An antibody Fv against a bacterial TNase-like domain-containing protein

Target, TNase-like domain-containing protein: MIGAVIMCLVVAASDADTVRCADGRRVRLAGISALERDGSCNSRPYCPAMRHKQAQPIAARLTLGRTIAFRVVGKSYDRDVGENKALRCALVQSGAAVEWPRYMRRYRLRGCGR
Starting design, heavy (H:) and light (L:) chains, each numbered sequentially: VH: QVQLQQSGSEMARPGASVKLPCKASGDTSKDQVIHWVKQRHGHGPEWIGNIAPDYGHANYAEKFKNKVTLTVDRSSRTVYMHLSRLTSEDSAVYYCTRNSSPVPLGYWGQGTSLTVSS VL: DILMTQTPLSLPVSLGDQASISCRSSQNPLDDDEPISIEWYLQRPGQSPKLLIYKVSNRDSGVPDRFSGSGSGTDFTLKISRVEAEDLGIYYCFQIGDEPLTFGGGTKLEIK

This is the structural model for those sequences.
């Protein structure tokens, strides 16, 4: 439901831009992109240098077992697209993900202020 | 058919440490979080914290950060709650729980009764 | 921390009565339109808590339809339309909207 805030108790963080909630939802983090397992980048030319093997543990530390509020801003296949500025900015500042300008604009997200 | 096996009773002296097991069986899914809940006799339950066993990552309520450590032995599929510097205030039943879709505390063990006495 | 306050602390009933238990959170961590994850548990003597209701109003599998949950914002209610002997025990509400996750203080449903 676009516009709603959902509470996600994170039970899985298999990559740096998607989490799975205890209620079965999958949430894609809004406005950012992380490298795929094979190193591919869907957000060219805006790609993080950090490989999946390094990025995933950072995201897991920030999310696993936590209850995180996400504002639903869209849908991507079987995932809700969820915004949480503190989490987004923590991932960007760590280098695990980059902001994706097309989607930052589309969802009217404020940058992380550096 | 998830079942969470806990020891029934544990005894300890003040100042000691204890290690309480929680073993999941009948579970084929990955991506799980084990929570621990303390309940003193005559009181309501308190959430202690949780651990994601596949990742080894734990979170703690602030009240319990200096009392509790959660660990996992992945080979035996057993989560352990370590309690240190025991006092009579630690005498309680300790439950382990696991998420089920759609709830975080969907499966409950029968609890371990810890008695701390001199 | 979110404080969960239950009323009444004790609720004496006769079998067949309707029972109503209230739970109030000290904060609303969510947008008013999103279902807060409030859960209700029954604990019978000597047993672990058993889930009855999740996400405010959804009955867990196997829970009789005489149990219903409702509410929004900071005020939540569990109702039992016709109390049966197996329903006696202590009821707890539980929130997962913010850490630490917290239970209410309990409501004892008892005869008379």
């Amino acid at each position: 439901m676009i516009g709603a805030v959902i509470m996600c108790l994170v039970v899985a963080a298999s990559d740096a831009d998607t989490v799975r909630c205890a209620d079965g939802r999958r949430v894609r983090l809004a406005g950012i992109s992380a490298l795929e397992r094979d190193g591919s980048c869907n957000s060219r030319p805006y790609c993080p240098a950090m490989r999946h093997k390094q990025a995933q543990p950072i995201a897991a530390r920030l999310t696993l077992g936590r209850t995180i509020a996400f504002r639903v801003v869209g849908k991507s296949y079987d995932r809700d697209v969820g915004e949480n500025k503190a989490l987004r900015c923590a991932l960007v500042q760590s280098g695990a993900a980059v902001e994706w300008p097309r989607y930052m604009r589309r969802y009217r997200l404020r940058g992380c202020g550096r | 058919q998830v079942q969470l096996q806990q020891s029934g009773s544990e005894m300890a002296r003040p100042g000691a440490s204890v290690k309480l097991p929680c073993k999941a069986s009948g579970d084929t899914s990955k991506d799980q979080v084990i929570h621990w809940v303390k309940q003193r006799h005559g009181h309501g339950p308190e959430w202690i914290g949780n651990i994601a066993p596949d990742y080894g990552h734990a979170n703690y309520a602030e009240k319990f950060k200096n009392k509790v450590t959660l660990t996992v032995d992945r080979s035996s599929r057993t989560v352990y709650m370590h309690l240190s510097r025991l006092t009579s205030e630690d005498s309680a039943v300790y439950y382990c729980t696991r998420n089920s879709s759609p709830v975080p505390l969907g499966y409950w063990g029968q609890g371990t009764s810890l008695t701390v006495s001199s | 921390d979110i404080l969960m306050t239950q009323t009444p602390l004790s609720l004496p009933v006769s079998l067949g009565d309707q029972a109503s238990i209230s739970c109030r959170s000290s904060q609303n961590p969510l947008d008013d339109d999103e279902p807060i994850s409030i859960e209700w548990y029954l604990q019978r003597p000597g047993q672990s808590p058993k889930l009855l209701i999740y996400k405010v109003s959804n009955r867990d599998s196997g829970v009789p339809d005489r149990f219903s949950g409702s509410g929004s914002g900071t005020d939540f209610t569990l109702k039992i339309s016709r109390v049966e002997a197996e329903d006696l025990g202590i009821y707890y509400c539980f929130q997962i909207g913010d850490e630490p996750l917290t239970f209410g203080g309990g409501t004892k449903l008892e005869i008379k």

Every structure and every binding outcome described here comes from a computer model; none of it has been measured.

1. The first variant joins two mutations, H:N59P/L:I96T. In the parent sequence, here the starting design, H:N59 in CDR-H2 hydrogen-bonds to the backbone of target L64 and to target R66, and L:I96 in CDR-L3 lies at the edge of M7 and T67. What does the pair do? Prediction: it is predicted to be strongly damaging, and the parent sequence stays. The model finds no reliable docked arrangement, so there are no new contacts to read. A likely reason is that proline's side chain cannot hydrogen-bond as asparagine's does, though the share of L:I96T is unknown.

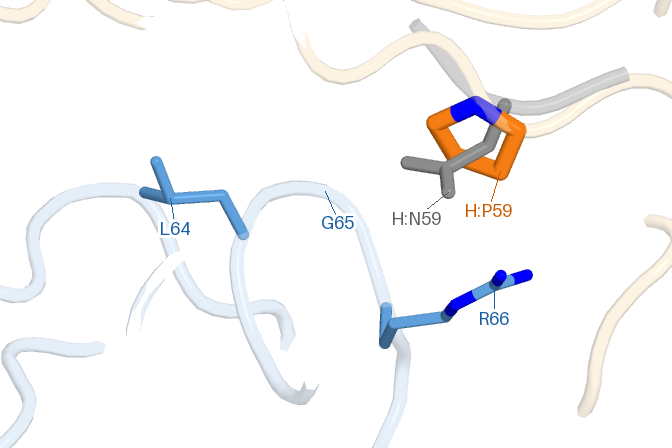
Close-up of H:N59P laid onto the earlier design's pose, with the old side chain in gray, the new one in orange and target residues L64, G65 and R66 in blue. Here and below, any dashes link polar atoms that lie close in one sampled model; the text counts only contacts that most of the models share.

2. Suppose H:N59 becomes valine while L:L30, a CDR-L1 residue resting against target M7, becomes arginine. How does H:N59V/L:L30R compare with the same parent sequence? Prediction: strongly damaging again, so neither mutation is kept. The modelled complex is not dependable enough to show what V59 or R30 touches. Valine has no polar group to replace asparagine's hydrogen bonds, which probably contributes, but arginine beside a methionine may matter too.

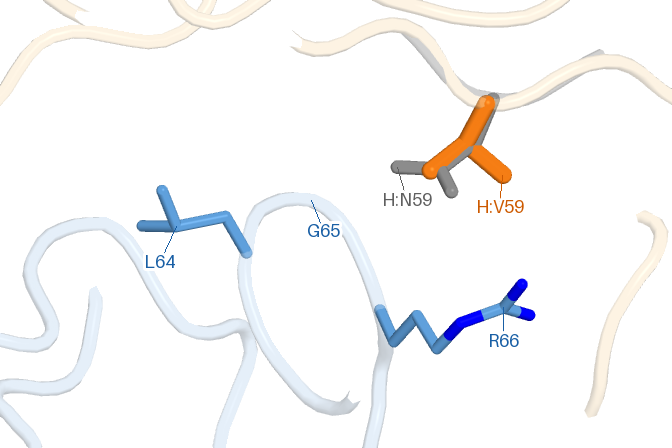
Close-up of H:N59V with target residues L64, G65 and R66.

3. Can an aromatic ring serve at H:59? The variant is H:H35Y/H:N59F. H:H35, in CDR-H1, makes only slight contact with target L9, while H:N59 holds its hydrogen bonds to L64 and R66. Prediction: this pair is also predicted to be strongly damaging, and the parent sequence is unchanged. Once more the model offers no trustworthy pose. Phenylalanine is large but cannot hydrogen-bond through its side chain, a plausible cause that the accompanying H:H35Y keeps from being certain.

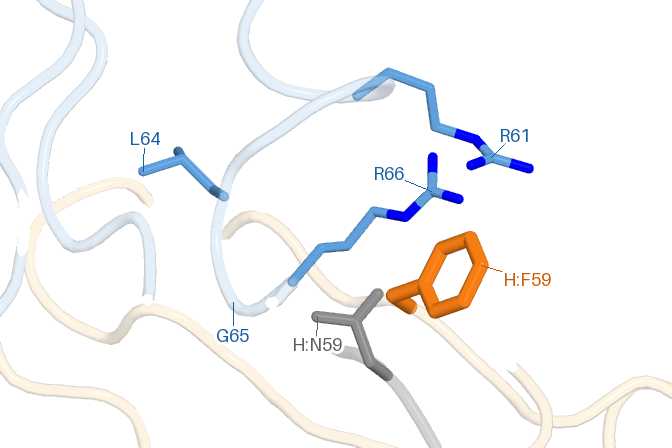
Close-up of H:N59F with target residues R61, L64, G65 and R66.

4. What of CDR-L1 positions away from the contact surface? L:D33N/L:S37A changes two residues, neither of which has a steady contact with the target. Prediction: the variant is predicted to be advantageous, and both mutations enter the parent sequence. Neither N33 nor A37 gains a steady target contact, so the contacts do not explain the improvement, nor do they show which mutation matters.

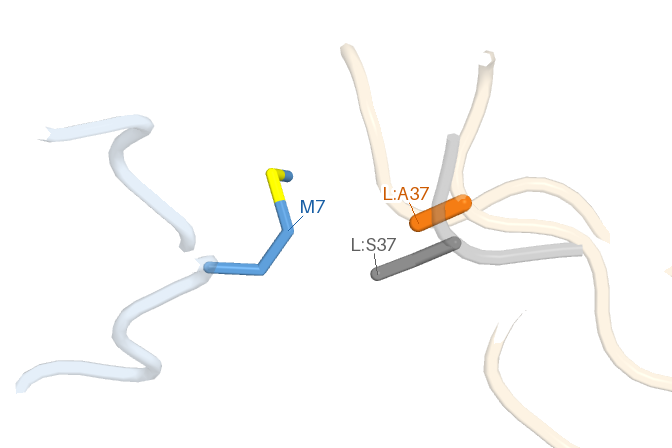
Close-up of L:S37A, with the old binder laid onto the new pose, and target residue M7.

5. How does a negative charge fare at the tip of the heavy chain? H:N99D acts alone in CDR-H3, where N99 lightly touches target L9, V11 and A22. Prediction: strongly damaging, and N99 stays. The model gives no settled pose for D99. Because this is a single mutation, the loss belongs to it; the likely reason is that a charged side chain is poorly matched to apolar neighbors.

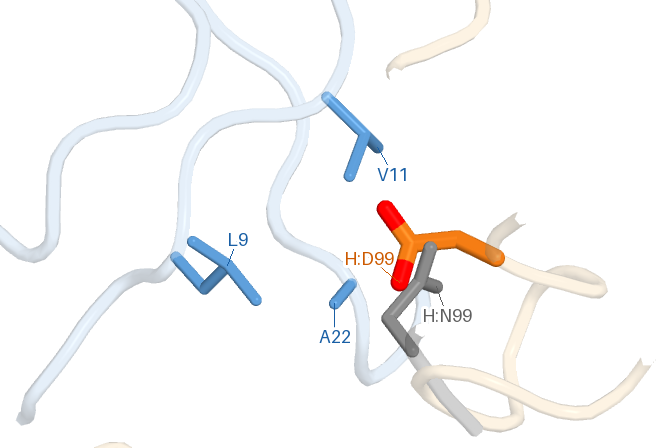
Close-up of H:N99D with target residues L9, V11 and A22.

6. H:D31N/H:N50S alters two polar residues. H:D31 in CDR-H1 forms a salt bridge with target R20 and lies against V11 and A12; H:N50 in CDR-H2 hydrogen-bonds to the backbone of G65. Are the replacements adequate? Prediction: they are predicted to be strongly damaging, and the parent sequence keeps D31 and N50. No replacement contacts can be read with confidence. Asparagine is neutral and cannot keep the salt bridge with R20, which may explain part of the loss, though H:N50S may be as much to blame.

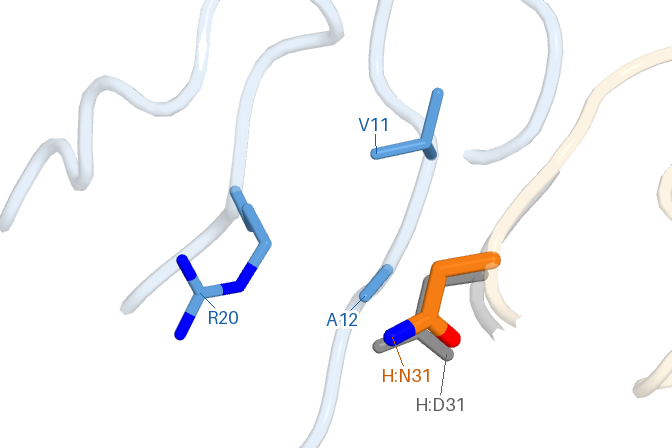
Close-up of H:D31N with target residues V11, A12 and R20.

7. Next, H:N50S returns with a different partner, L:E99L. H:N50 still hydrogen-bonds to the backbone of G65, and L:E99 in CDR-L3 forms a salt bridge with target R66. What follows? Prediction: a strongly damaging result, with neither mutation carried forward. The model does not settle on a pose. Serine's shorter side chain may fail to reach G65, but the lost charge at L:99 is an equally open explanation at this point.

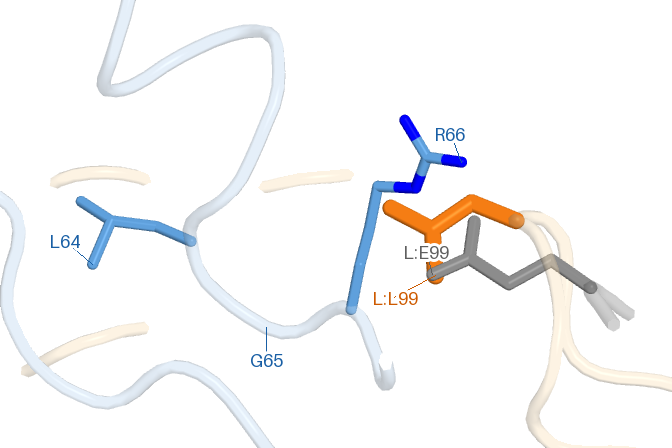
Close-up of L:E99L with target residues L64, G65 and R66.

8. Three heavy-chain mutations arrive together: H:V33I/H:S101Y/H:P102G. In the parent sequence, V33 in CDR-H1 lies against target V11 and G65, while S101 and P102 in CDR-H3 make only slight contact around A22 and D23. Does the set help? Prediction: it is predicted to be advantageous, and all three join the parent sequence. I33 keeps the contacts of V33, G102 still lies lightly near A22 and D23, and Y101 now rests on D23 and hydrogen-bonds to its backbone. Tyrosine's larger, polar ring plausibly helps, but the three effects are not separated.

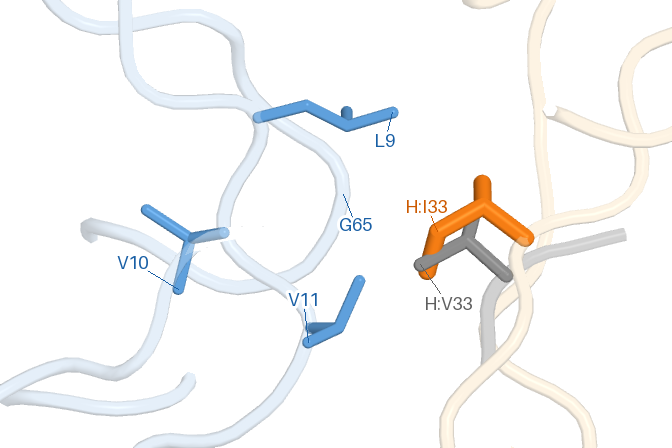
Close-up of H:V33I with target residues L9, V10, V11 and G65.

9. L:E99L comes back, this time with L:D32G in CDR-L1. L:E99 pairs its charge with R66 and lies against it; L:D32 has no steady target contact. What happens when both change? Prediction: the pair is predicted to be advantageous and is carried forward. L99 gives up the salt bridge yet still lies against R66, and G32 touches nothing steadily. Leucine may use the carbon-rich part of arginine's side chain, but the contacts do not show why the variant improves or which mutation is responsible.

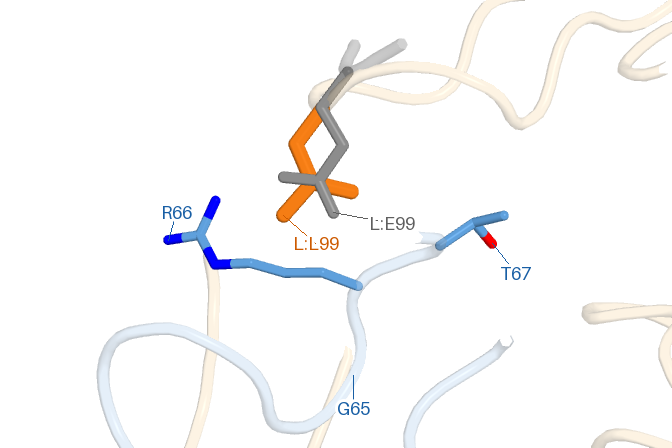
Close-up of L:E99L with target residues G65, R66 and T67.

10. H:N50L/H:P104E tests an apolar residue in CDR-H2 and a charged one in CDR-H3. N50 hydrogen-bonds to the backbone of G65, and P104 sits against target L9. How is the variant ranked? Prediction: it is strongly damaging, leaving the parent sequence as it is. The modelled pose is too uncertain to assign new contacts. Leucine's side chain cannot make N50's hydrogen bond, and glutamate brings charge to an apolar leucine; either could be the cause.

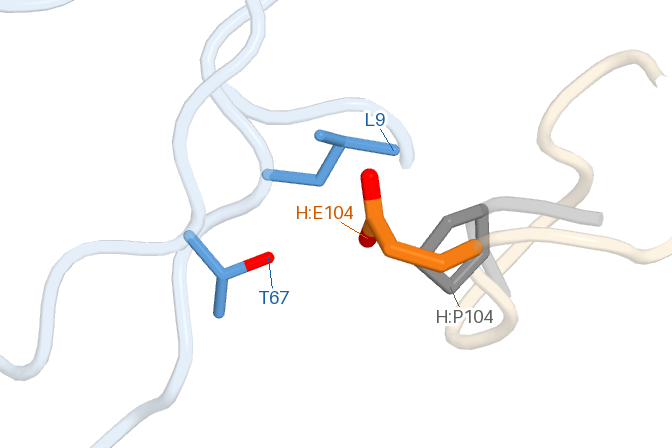
Close-up of H:P104E laid onto the earlier design's pose, with target residues L9 and T67.

11. In H:I33S/H:Y55M, the isoleucine adopted earlier gives way to serine, and a CDR-H2 tyrosine to methionine. I33 lies against V11 and G65; Y55 covers A12, A13 and L64 and hydrogen-bonds to the backbone of A13. Are these roles replaceable? Prediction: the combination is predicted to be strongly damaging, so I33 and Y55 remain. No dependable pose emerges. Methionine cannot reproduce tyrosine's side-chain hydrogen bond, and serine is smaller and more polar than isoleucine, so either change could account for the loss.

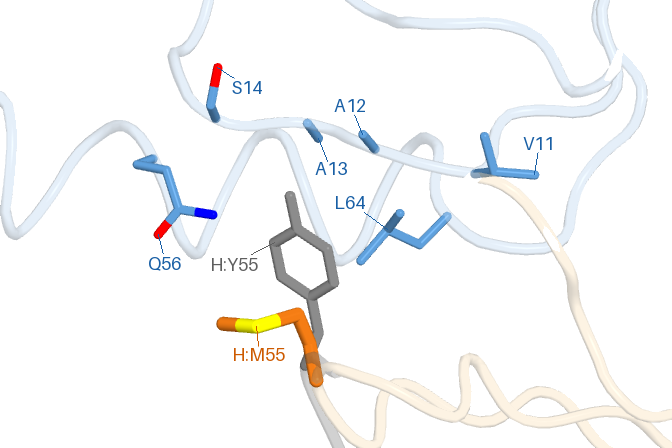
Close-up of H:Y55M laid onto the earlier design's pose, with target residues V11, A12, A13, S14, Q56 and L64.

12. H:H57V is a single mutation in CDR-H2. H57 lies against target R61 and L64. Does a small apolar side chain suit this spot? Prediction: it is predicted to be advantageous, and V57 enters the parent sequence. V57 keeps L64 and exchanges R61 for A60. The likely reason is that valine is a better match than histidine for these two apolar residues.

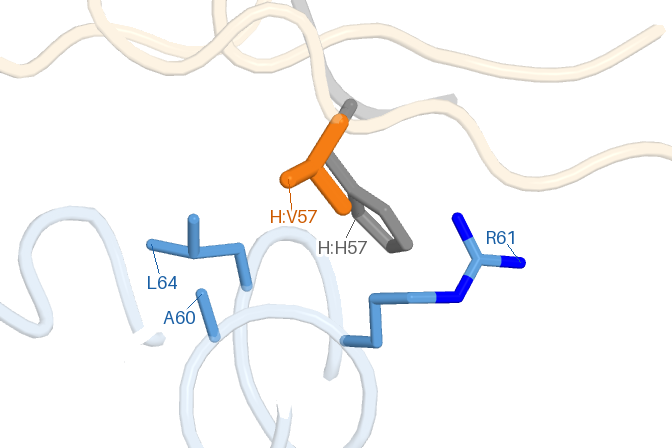
Close-up of H:H57V with target residues A60, R61 and L64.

13. H:P104T/L:D31V/L:L101Y spreads its mutations over CDR-H3, CDR-L1 and CDR-L3. P104 touches L9 slightly, while L:D31 and L:L101 have no steady contact. Does adding reach on the light chain change the ranking? Prediction: the variant is tolerated, with no real change, and the parent sequence is retained. T104 sits against L9, V31 brushes V5, and L:Y101 hydrogen-bonds to T67 and to the backbones of G65 and T67. Elsewhere, L:K55 gains a salt bridge with D23, but H:N99 loses its contact with L9. Why so many new contacts bring no gain is unclear.

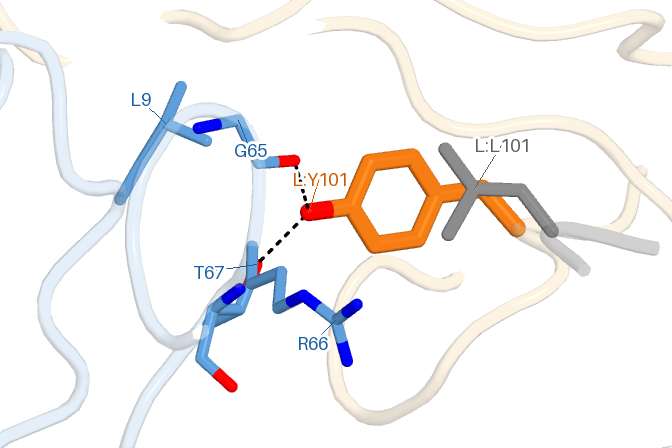
Close-up of L:L101Y with target residues L9, G65, R66 and T67.

14. Can slightly different polar side chains take over in CDR-H2? The variant is H:N50Q/H:N59T/H:P104V. N50 hydrogen-bonds to the backbone of G65, N59 to the backbone of L64 and to R66, and P104 slightly touches L9. Prediction: damaging, though less severely than the earlier N50 and N59 variants, and nothing is adopted. Q50 hydrogen-bonds to the backbone of L64 instead, V104 rests on L9, and T59 has no steady contact. H:V57 also loses A60 and L64. The shorter threonine probably cannot replace N59's contacts, but the three mutations are not separated.

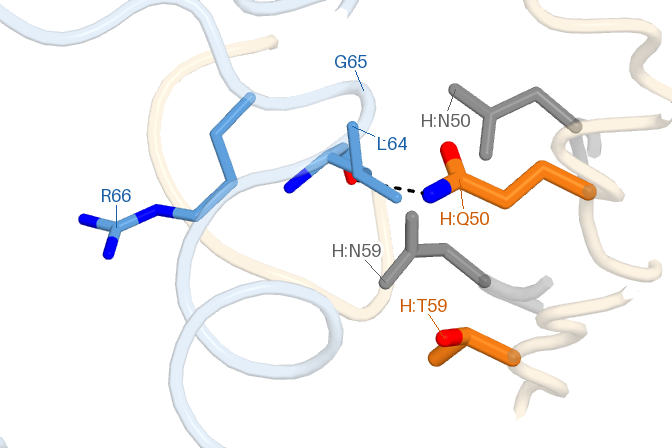
Close-up of H:N59T and H:N50Q with target residues L64, G65 and R66.

15. H:V103A trims one CDR-H3 side chain that makes only slight contact with target L9. How much depends on it? Prediction: this single mutation is predicted to be strongly damaging, and V103 stays. A103 has no steady target contact, the modelled pose shifts, and H:Y55 loses its packing against A13. Alanine's smaller size may leave the loop less well supported, although V103's few direct contacts do not by themselves explain so large a loss.

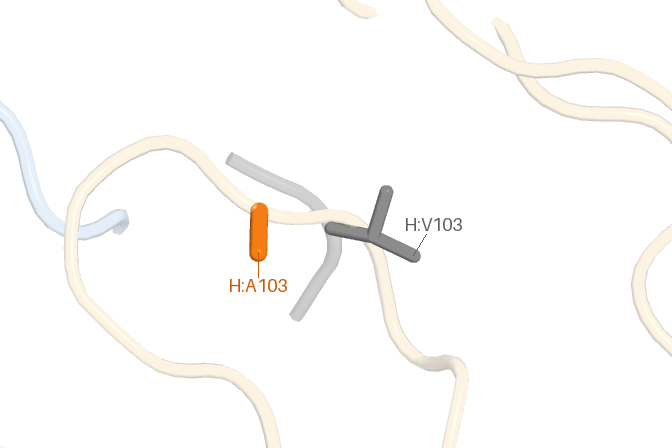
Close-up of H:V103A, with the old binder laid onto the new pose and no target residue close enough to be drawn.

16. Finally, H:Y101F removes only the hydroxyl group from the CDR-H3 tyrosine that lies against target D23. Is that group needed? Prediction: the mutation is tolerated, with a ranking about equal to the parent sequence, which is kept. F101 still lies against D23, and a backbone-to-backbone hydrogen bond appears there. The aromatic ring, rather than the hydroxyl, seems to be what counts.

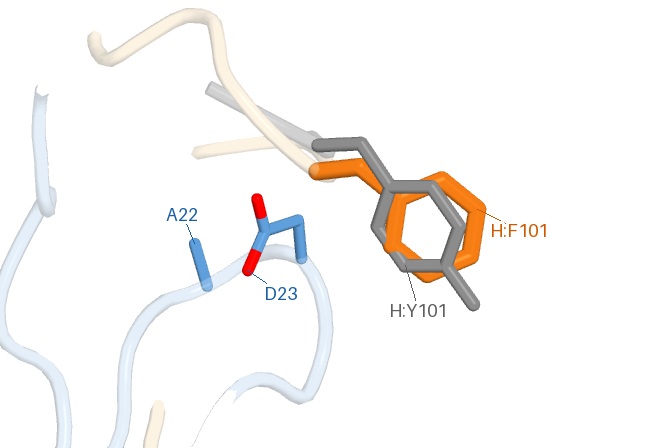
Close-up of H:Y101F with target residues A22 and D23.

The best design is therefore the parent sequence that has stood since H:H57V, predicted to be far better than the start: VH: QVQLQQSGSEMARPGASVKLPCKASGDTSKDQIIHWVKQRHGHGPEWIGNIAPDYGVANYAEKFKNKVTLTVDRSSRTVYMHLSRLTSEDSAVYYCTRNSYGVPLGYWGQGTSLTVSS VL: DILMTQTPLSLPVSLGDQASISCRSSQNPLDGNEPIAIEWYLQRPGQSPKLLIYKVSNRDSGVPDRFSGSGSGTDFTLKISRVEAEDLGIYYCFQIGDLPLTFGGGTKLEIK

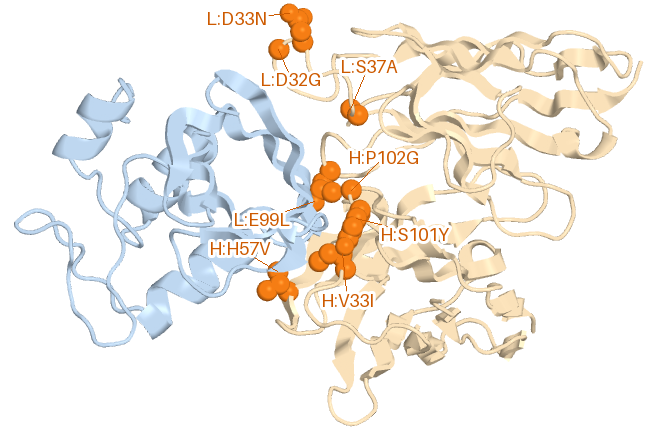
The whole final complex, with the target in pale blue, the binder in pale orange and the side chains that differ from the start as orange spheres.

What does this target want from a binder? The predictions favor a heavy chain that meets exposed backbone with polar side chains and apolar patches with apolar ones. In CDR-H2, asparagine is the best choice seen at H:50 and H:59, facing G65, L64 and R66; every replacement tried there falls in a losing variant, though always alongside other mutations. H:Y55 offers both a ring and a hydrogen bond near A13, and valine at H:57 suits A60 and L64.

In CDR-H1, the predictions favor an acid at H:31 to pair with R20 and a branched apolar residue at H:33 against V11, though the losses there also come from paired mutations. In CDR-H3, H:99 should stay free of negative charge, H:V103 should not be trimmed to alanine, and an aromatic residue at H:101 suits D23.

On the light chain, leucine at L:99 can rest on R66 without a salt bridge, and L:L30 covers M7. The gains that include L:N33, L:A37 and L:G32 remain unexplained by contacts. What the predictions advise against most clearly is charge beside L9, V11 and A22, and, with less certainty, giving up the asparagines of CDR-H2. Added contacts alone are no guarantee of a better ranking.